Antibody Fv mutations against an Azonexus heavy-metal-associated domain-containing protein

Target: MHRQLFKVGGLNDIHRMQMLTSAIQDLPSVTHIDISLESSEVDVEHGNFVSPEEILQAIVDAGFDAEYTAH

Starting Fv, numbered sequentially along each chain: VH: QVQLQQPGAELVKPGTSMKLSCKASGYSFTFSRMHWVKQRPGQGLEWIGMIYTRRDDTKYNENFKSKATLTVDKSSSTAYMQFSSLTSEDSAVYYCVRVIYSRARFGGGGIYWGQGTTLTVSS VL: DIVLTQSPASLAVSLGQRATISCRASESVTKGYVVKMHWYQQKPGQPPKLLIFRGSILESGIPVRFSGSGSRTDFTLTINPVEADDVATYYCHQDKSLSWTFGSGTKLEIK

Modelled complex:
Amino acid sequence: MHRQLFKVGGLNDIHRMQMLTSAIQDLPSVTHIDISLESSEVDVEHGNFVSPEEILQAIVDAGFDAEYTAH
Amino acid sequence: QVQLQQPGAELVKPGTSMKLSCKASGYSFTFSRMHWVKQRPGQGLEWIGMIYTRRDDTKYNENFKSKATLTVDKSSSTAYMQFSSLTSEDSAVYYCVRVIYSRARFGGGGIYWGQGTTLTVSS
Amino acid sequence: DIVLTQSPASLAVSLGQRATISCRASESVTKGYVVKMHWYQQKPGQPPKLLIFRGSILESGIPVRFSGSGSRTDFTLTINPVEADDVATYYCHQDKSLSWTFGSGTKLEIK
């Protein structure tokens, strides 16, 4: 299992949070998503059949600013 | 426009090996999972397996593990399914299929099918 | 594997009437709010044609008389009104798992 943390702009209400969650959950091999509104961060746990680059693209395509981040 | 190009028909003899091709265009190849599906004449749809084109990782239907090998050529954006030792039971239409998850550029995601290759295994 | 049980196996419907096709999954094919169930139409000699994406999203170019509904395990494809061009076999498909499965098909005929 792999984990990738993203800093996500535009994450400011429950509808936006649900949109983001759905965009990431639609991808294959995503096993867990943890969203912090306070820190504007999304922690994604995933397997080998999806990549962080694909997850980042899905976040951006859903209408959010996003970048990789570390702890 | 997302397209998957497959040859229309192949005629082969039993006991040979054969490689079917599926050329992708209109969307990024390196972020995709290419699936393969079998349909015998007048029958339903059977999933064979898939290959993650970024890392060449595969997952197979157990019934096809000893029959089919999935590969990709990233430089030509082409996925391949190679058969071991063909029999008449392998006569079918074979589809390559991909899912597009990103919606911004196409107004929504989708599932895209090749036109299928009709494989006839005949002595 | 997620088993998809499709019913009926065949269906005869008069022109202008409603056709209803059922697909039941052996476990949920919904991931959060995302439905991972799809519907196809297939005519002889052609690949399956996507009608309904993610349970209810009508694919571009598909007439509005096709609709999909359901969630989790129970899904319905509705054709209303049925037209002559709708003679085909219909399949459900789940991609919640990397190991895809399909329903066994429903043949629609005009009576």

All structures and binding effects described here were computed rather than measured.

Mutant 1. The verdict on light Tyr33→Ser was a weaker predicted binder than the start. In CDR-L1, the tyrosine had packed against target Gln18. Serine instead hydrogen-bonded to target Ser22 and, through its backbone, to Gln25, while light Lys31 lost its bond to the Gln25 backbone. These polar contacts apparently could not replace a ring lying against the helix.

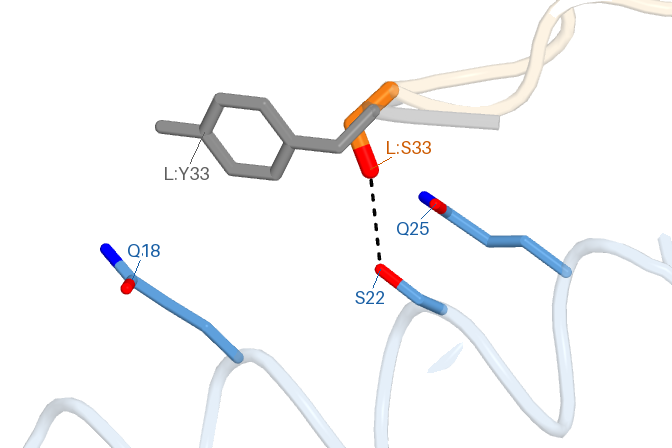
Light Tyr33→Ser near target Gln18, Ser22 and Gln25, with the old side chain gray, the new one orange and target residues blue. Here and below, any dashes link polar atoms that lie close in one sampled model; some don't hold up in repeat predictions, and the text doesn't count them.

Mutant 2. For heavy Arg54→Lys with light Lys36→Gly, the model gave greatly impaired binding and no reliable pose. The CDR-H2 arginine had formed a salt bridge with target Glu53, and the CDR-L1 lysine had held target Asp26 by both side chain and backbone. Lysine preserves a positive charge whereas glycine removes the whole side chain, making the light mutation the likelier cause, though neither was tested alone.

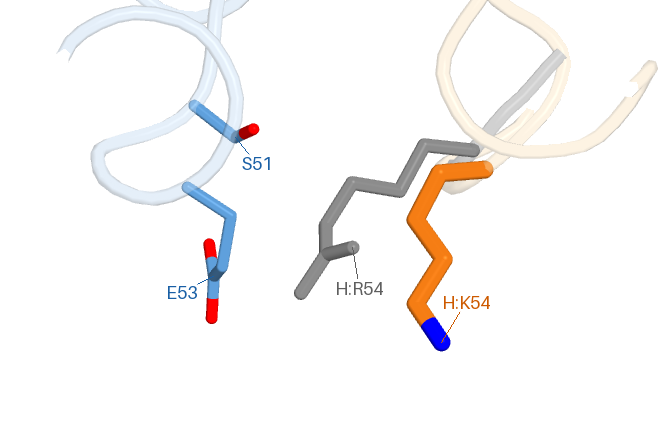
Heavy Arg54→Lys, overlaid on the earlier pose, near target Ser51 and Glu53.

Mutant 3. Heavy Tyr52→Leu with heavy Asp57→Glu amounted to a large downgrade in predicted binding. In CDR-H2, Tyr52 had packed on target Phe49 and Val50 and hydrogen-bonded to the backbone and side chain of Ser51. Leucine, which has no hydroxyl, kept only Phe49, while Glu57 touched Phe49 as aspartate had. The missing tyrosine contacts probably outweighed new CDR-H3 salt bridges to target Asp26 and Asp61.

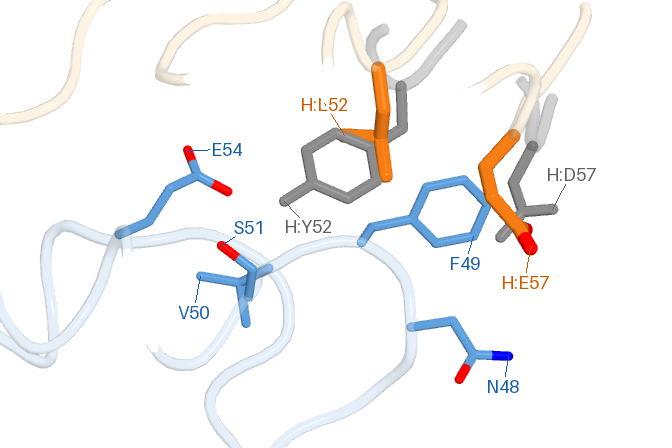
Heavy Tyr52→Leu and Asp57→Glu near target Phe49, Val50 and Ser51.

Mutant 4. Light Arg54→Trp was judged a far poorer binder by the model, which could not place it confidently. This CDR-L2 arginine had packed against target Asp26 and paired with its charge. A bulky, neutral indole cannot make that salt bridge, suggesting that Asp26 needed a positive partner here.

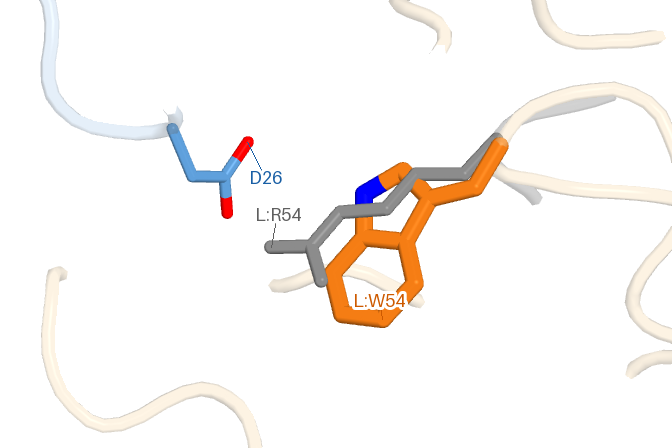
Light Arg54→Trp, overlaid on the earlier pose, near target Asp26.

Mutant 5. With heavy Ile100→Asp and light Lys31→Ser, predicted binding fell sharply and the pose became uncertain. The CDR-L1 lysine had hydrogen-bonded to the backbone of target Gln25, Leu27 and Val30, where a helix gives way to a loop. Serine is probably too short to reach all three. Ile100 had made no stable target contact, but a charge there could have disturbed CDR-H3, so the cause stayed unresolved.

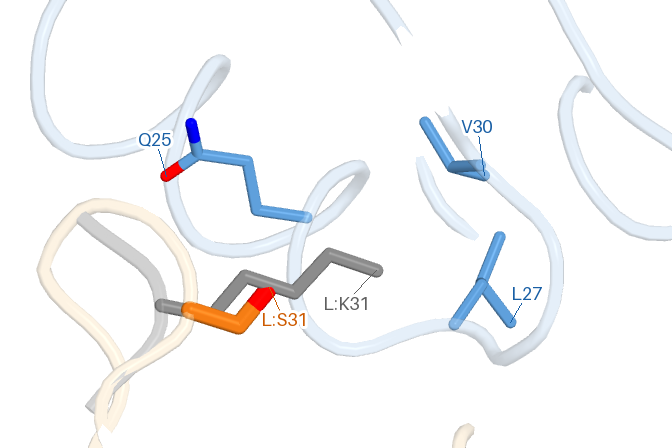
Light Lys31→Ser, overlaid on the earlier pose, near target Gln25, Leu27 and Val30.

Mutant 6. Heavy Arg55→Tyr with light Asp95→Asn was about neutral for predicted binding and was not kept. In CDR-H2, a hydrogen bond to the target Asn48 backbone gave way to ring packing on Ser51, plausibly an even trade. Light position 95, in CDR-L3, made no lasting target contact with either side chain.

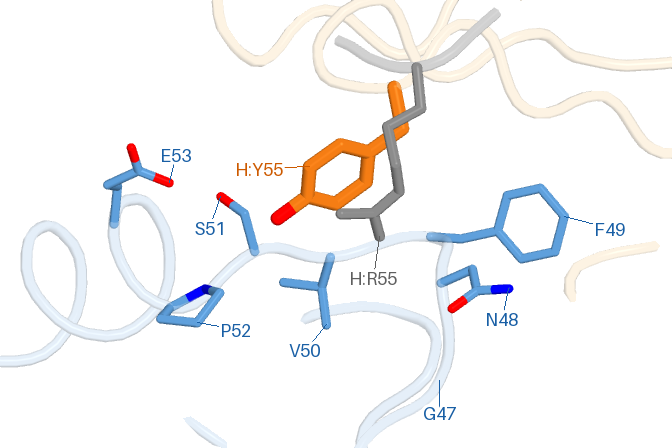
Heavy Arg55→Tyr near target Asn48 and Ser51.

Mutant 7. The computed verdict on heavy Tyr52→Asp was a weaker binder. The tyrosine's contacts with target Phe49, Val50 and Ser51 disappeared, and the new carboxylate sat close to target Glu54. Lost packing and hydrogen bonds, together with charge repulsion, were the likely causes.

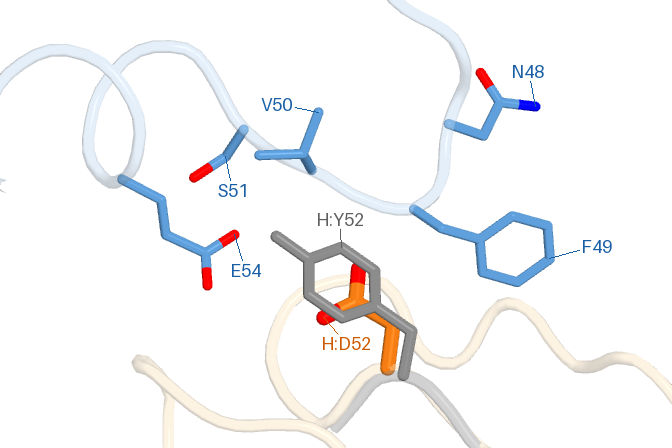
Heavy Tyr52→Asp near target Phe49, Val50, Ser51 and Glu54.

Mutant 8. For heavy Asp57→Glu with light Arg54→Met, the model returned much weaker binding and no dependable pose. Methionine keeps a long, flexible chain but cannot form the salt bridge to target Asp26. Alongside mutant 4, this pointed to the arginine's charge, although lengthening heavy Asp57 beside target Phe49 may have contributed.

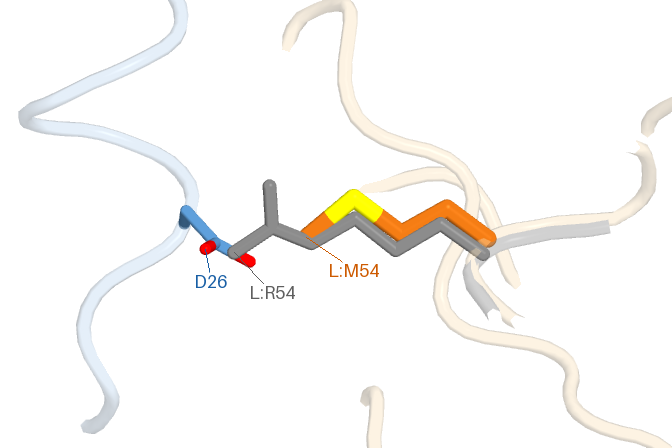
Light Arg54→Met, overlaid on the earlier pose, near target Asp26.

Mutant 9. Heavy Tyr52→Arg was a severe setback for predicted binding, leaving the complex without a trustworthy pose. A positive charge might have seemed suited to nearby target Glu54. With leucine, aspartate and arginine all falling short, however, the site appeared to need tyrosine's combination of a ring for Phe49 and Val50 and a hydroxyl for Ser51.

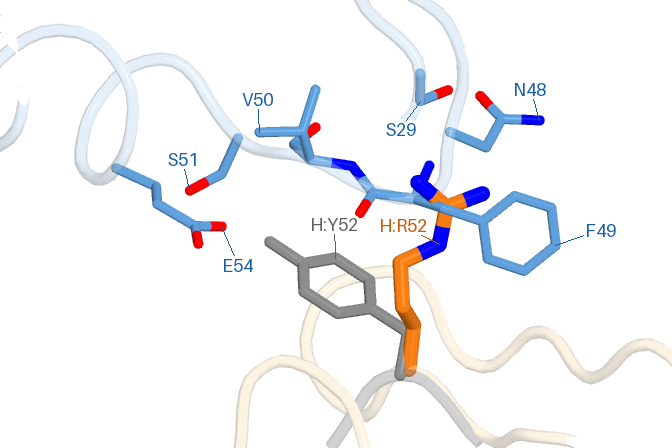
Heavy Tyr52→Arg, overlaid on the earlier pose, near target Phe49, Val50, Ser51 and Glu54.

Mutant 10. Heavy Tyr101→Phe with light Tyr33→Gln came out as a poorer predicted binder. In CDR-H3, phenylalanine preserved the packing on target Asp26, Leu27 and Pro28. Glutamine, like serine before it, lost target Gln18 and gained a backbone bond to Gln25. That repeat suggested the light-chain ring mattered, without excluding a role for the heavy Tyr101 hydroxyl.

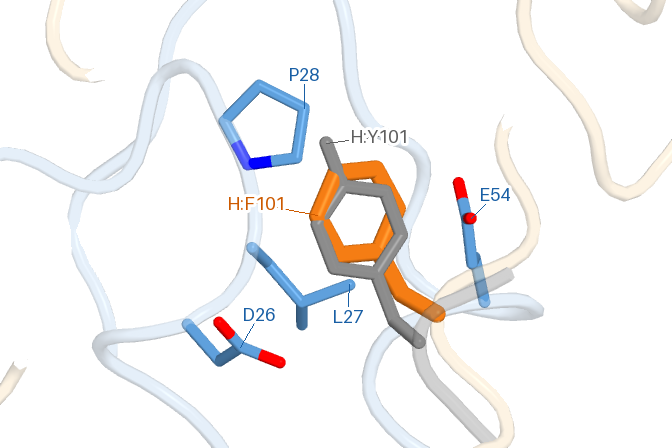
Heavy Tyr101→Phe near target Asp26, Leu27 and Pro28.

Mutant 11. Modelled binding for heavy Tyr52→Arg with heavy Gly109→Ala was far weaker, and no pose was convincing. Gly109, in CDR-H3, had not consistently touched the target. Arg52 alone had been enough for such a loss, and alanine brought no evident rescue.

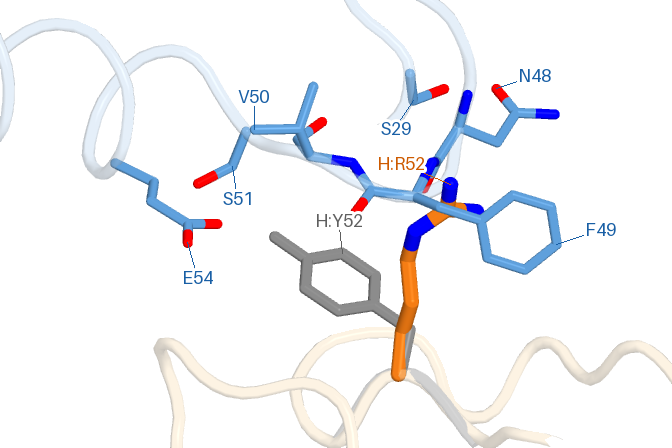
Heavy Tyr52→Arg, overlaid on the earlier pose, near target Phe49, Val50, Ser51 and Glu54.

Mutant 12. Heavy Arg55→Tyr with heavy Asp57→Asn was an upgrade in predicted binding and replaced the start as the best design so far. Tyr55 again traded the target Asn48 backbone bond for packing on Ser51, but now Asn57 supplied a bond to that backbone while staying against Phe49. Heavy Lys59 also reached Phe49, and light Arg54 lost its packing on target Asp26. An amide can donate a hydrogen bond where a carboxylate cannot, which may explain the difference from mutant 6, though Asn57 was never tested alone.

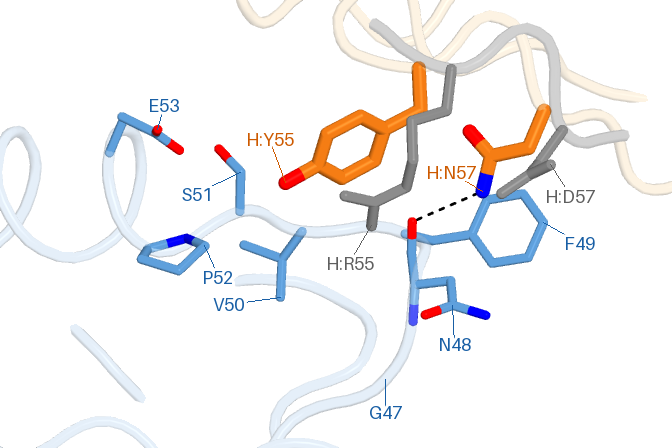
Heavy Arg55→Tyr and Asp57→Asn near target Asn48, Phe49 and Ser51.

Mutant 13. The verdict on heavy Arg54→His with heavy Val99→Ala, added to mutant 12, was a stronger predicted binder, and both were carried forward. Histidine gave up the salt bridge to target Glu53 and packed on Ser51, so that bridge was evidently dispensable. Position 99, in CDR-H3, had no persistent target contact before or after. A compact ring may have suited the surface, or alanine may have acted through loop shape; the contacts did not settle it.

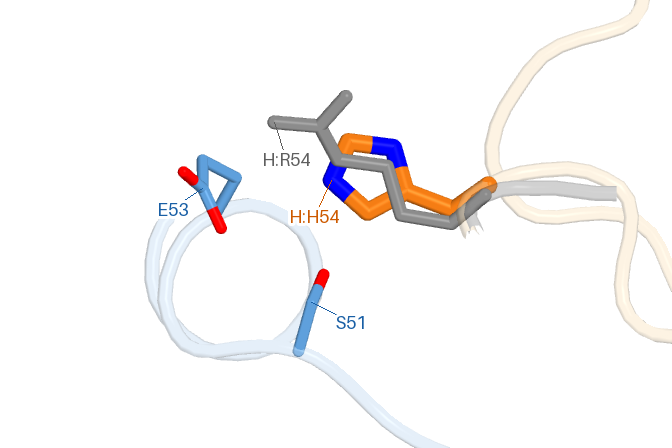
Heavy Arg54→His near target Ser51 and Glu53.

Mutant 14. For heavy Arg33→Tyr, the model gave improved binding over mutant 13, making this the best design so far. The CDR-H1 arginine had packed on target Pro28, bonded to the Phe49 backbone and formed a salt bridge with Glu54. Tyrosine kept the first two contacts, hydrogen-bonded to Glu54 and added packing on Phe49 and Glu54. Heavy Ser102 also reached target Gln57, and light Leu98 reached Pro28. The ring probably filled this partly hydrophobic site better while still satisfying its polar groups.

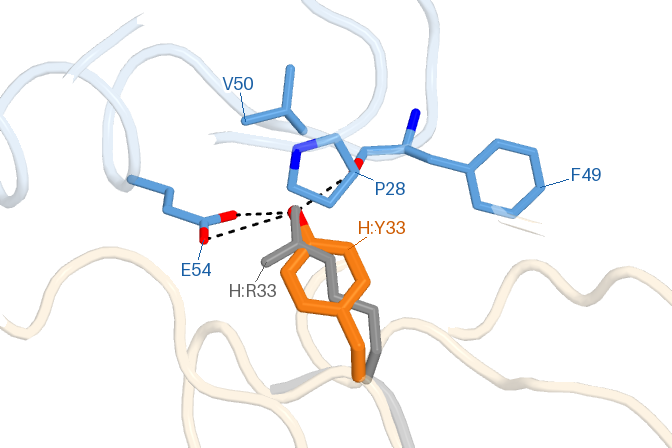
Heavy Arg33→Tyr near target Pro28, Phe49 and Glu54.

Mutant 15. Heavy Tyr101→Leu with light Leu98→Glu was a steep downgrade from mutant 14 in predicted binding. Leu101 touched target Leu27 and Glu54 in place of Asp26 and Pro28, and heavy Ser102 lost target Gln57 and Ala58. In CDR-L3, Glu98 kept target Phe49 and bonded to the Ser29 backbone but also left Pro28. Uncovering that proline from two sides and bringing a charge against Phe49 could both have contributed.

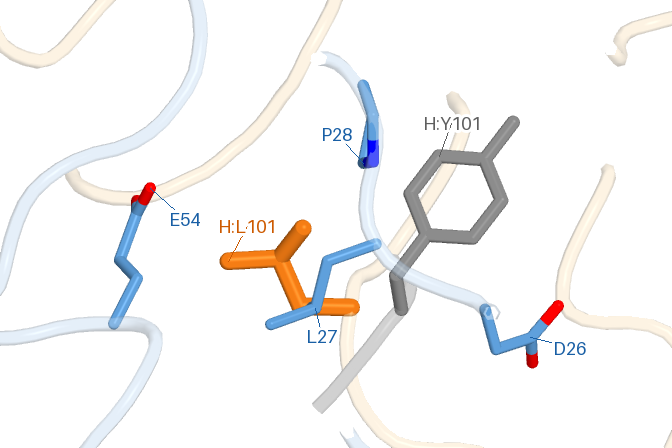
Heavy Tyr101→Leu near target Asp26, Leu27, Pro28 and Glu54.

The best design overall was mutant 14, carrying heavy Arg33→Tyr, Arg54→His, Arg55→Tyr, Asp57→Asn and Val99→Ala with an unchanged light chain. It had a confidently modelled interface and was predicted to bind far better than the start.

Final Fv: VH: QVQLQQPGAELVKPGTSMKLSCKASGYSFTFSYMHWVKQRPGQGLEWIGMIYTHYDNTKYNENFKSKATLTVDKSSSTAYMQFSSLTSEDSAVYYCVRAIYSRARFGGGGIYWGQGTTLTVSS VL: DIVLTQSPASLAVSLGQRATISCRASESVTKGYVVKMHWYQQKPGQPPKLLIFRGSILESGIPVRFSGSGSRTDFTLTINPVEADDVATYYCHQDKSLSWTFGSGTKLEIK

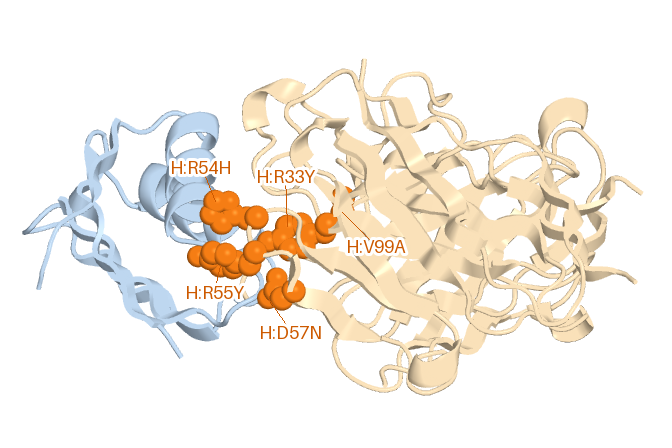
The final complex, with the target pale blue, the binder pale orange and side chains that differ from the start as orange spheres.

The predictions favored positive charge around target Asp26 and the adjoining backbone. Light Arg54 had the most direct support, while light Lys31 and Lys36 were changed only in paired mutants. Every mutant that removed one of these charges suffered a large predicted loss.

Around target Pro28 and the stretch from Asn48 to Glu54, the predictions favored rings and neutral hydrogen-bonding groups. Tyrosine was preferred at heavy 33 and 52, and heavy His54, Tyr55 and Asn57 worked as a set. An aromatic residue at heavy 101 and leucine at light 98 covered Pro28, and light Tyr33 lay against target Gln18.

The changes to avoid, on this evidence, were replacing heavy Tyr52, swapping light Tyr33 for a non-aromatic polar residue, and stripping the packing from target Pro28. Nearby acids did not always call for arginine: the best predicted binder had given up salt bridges to both target Glu53 and Glu54.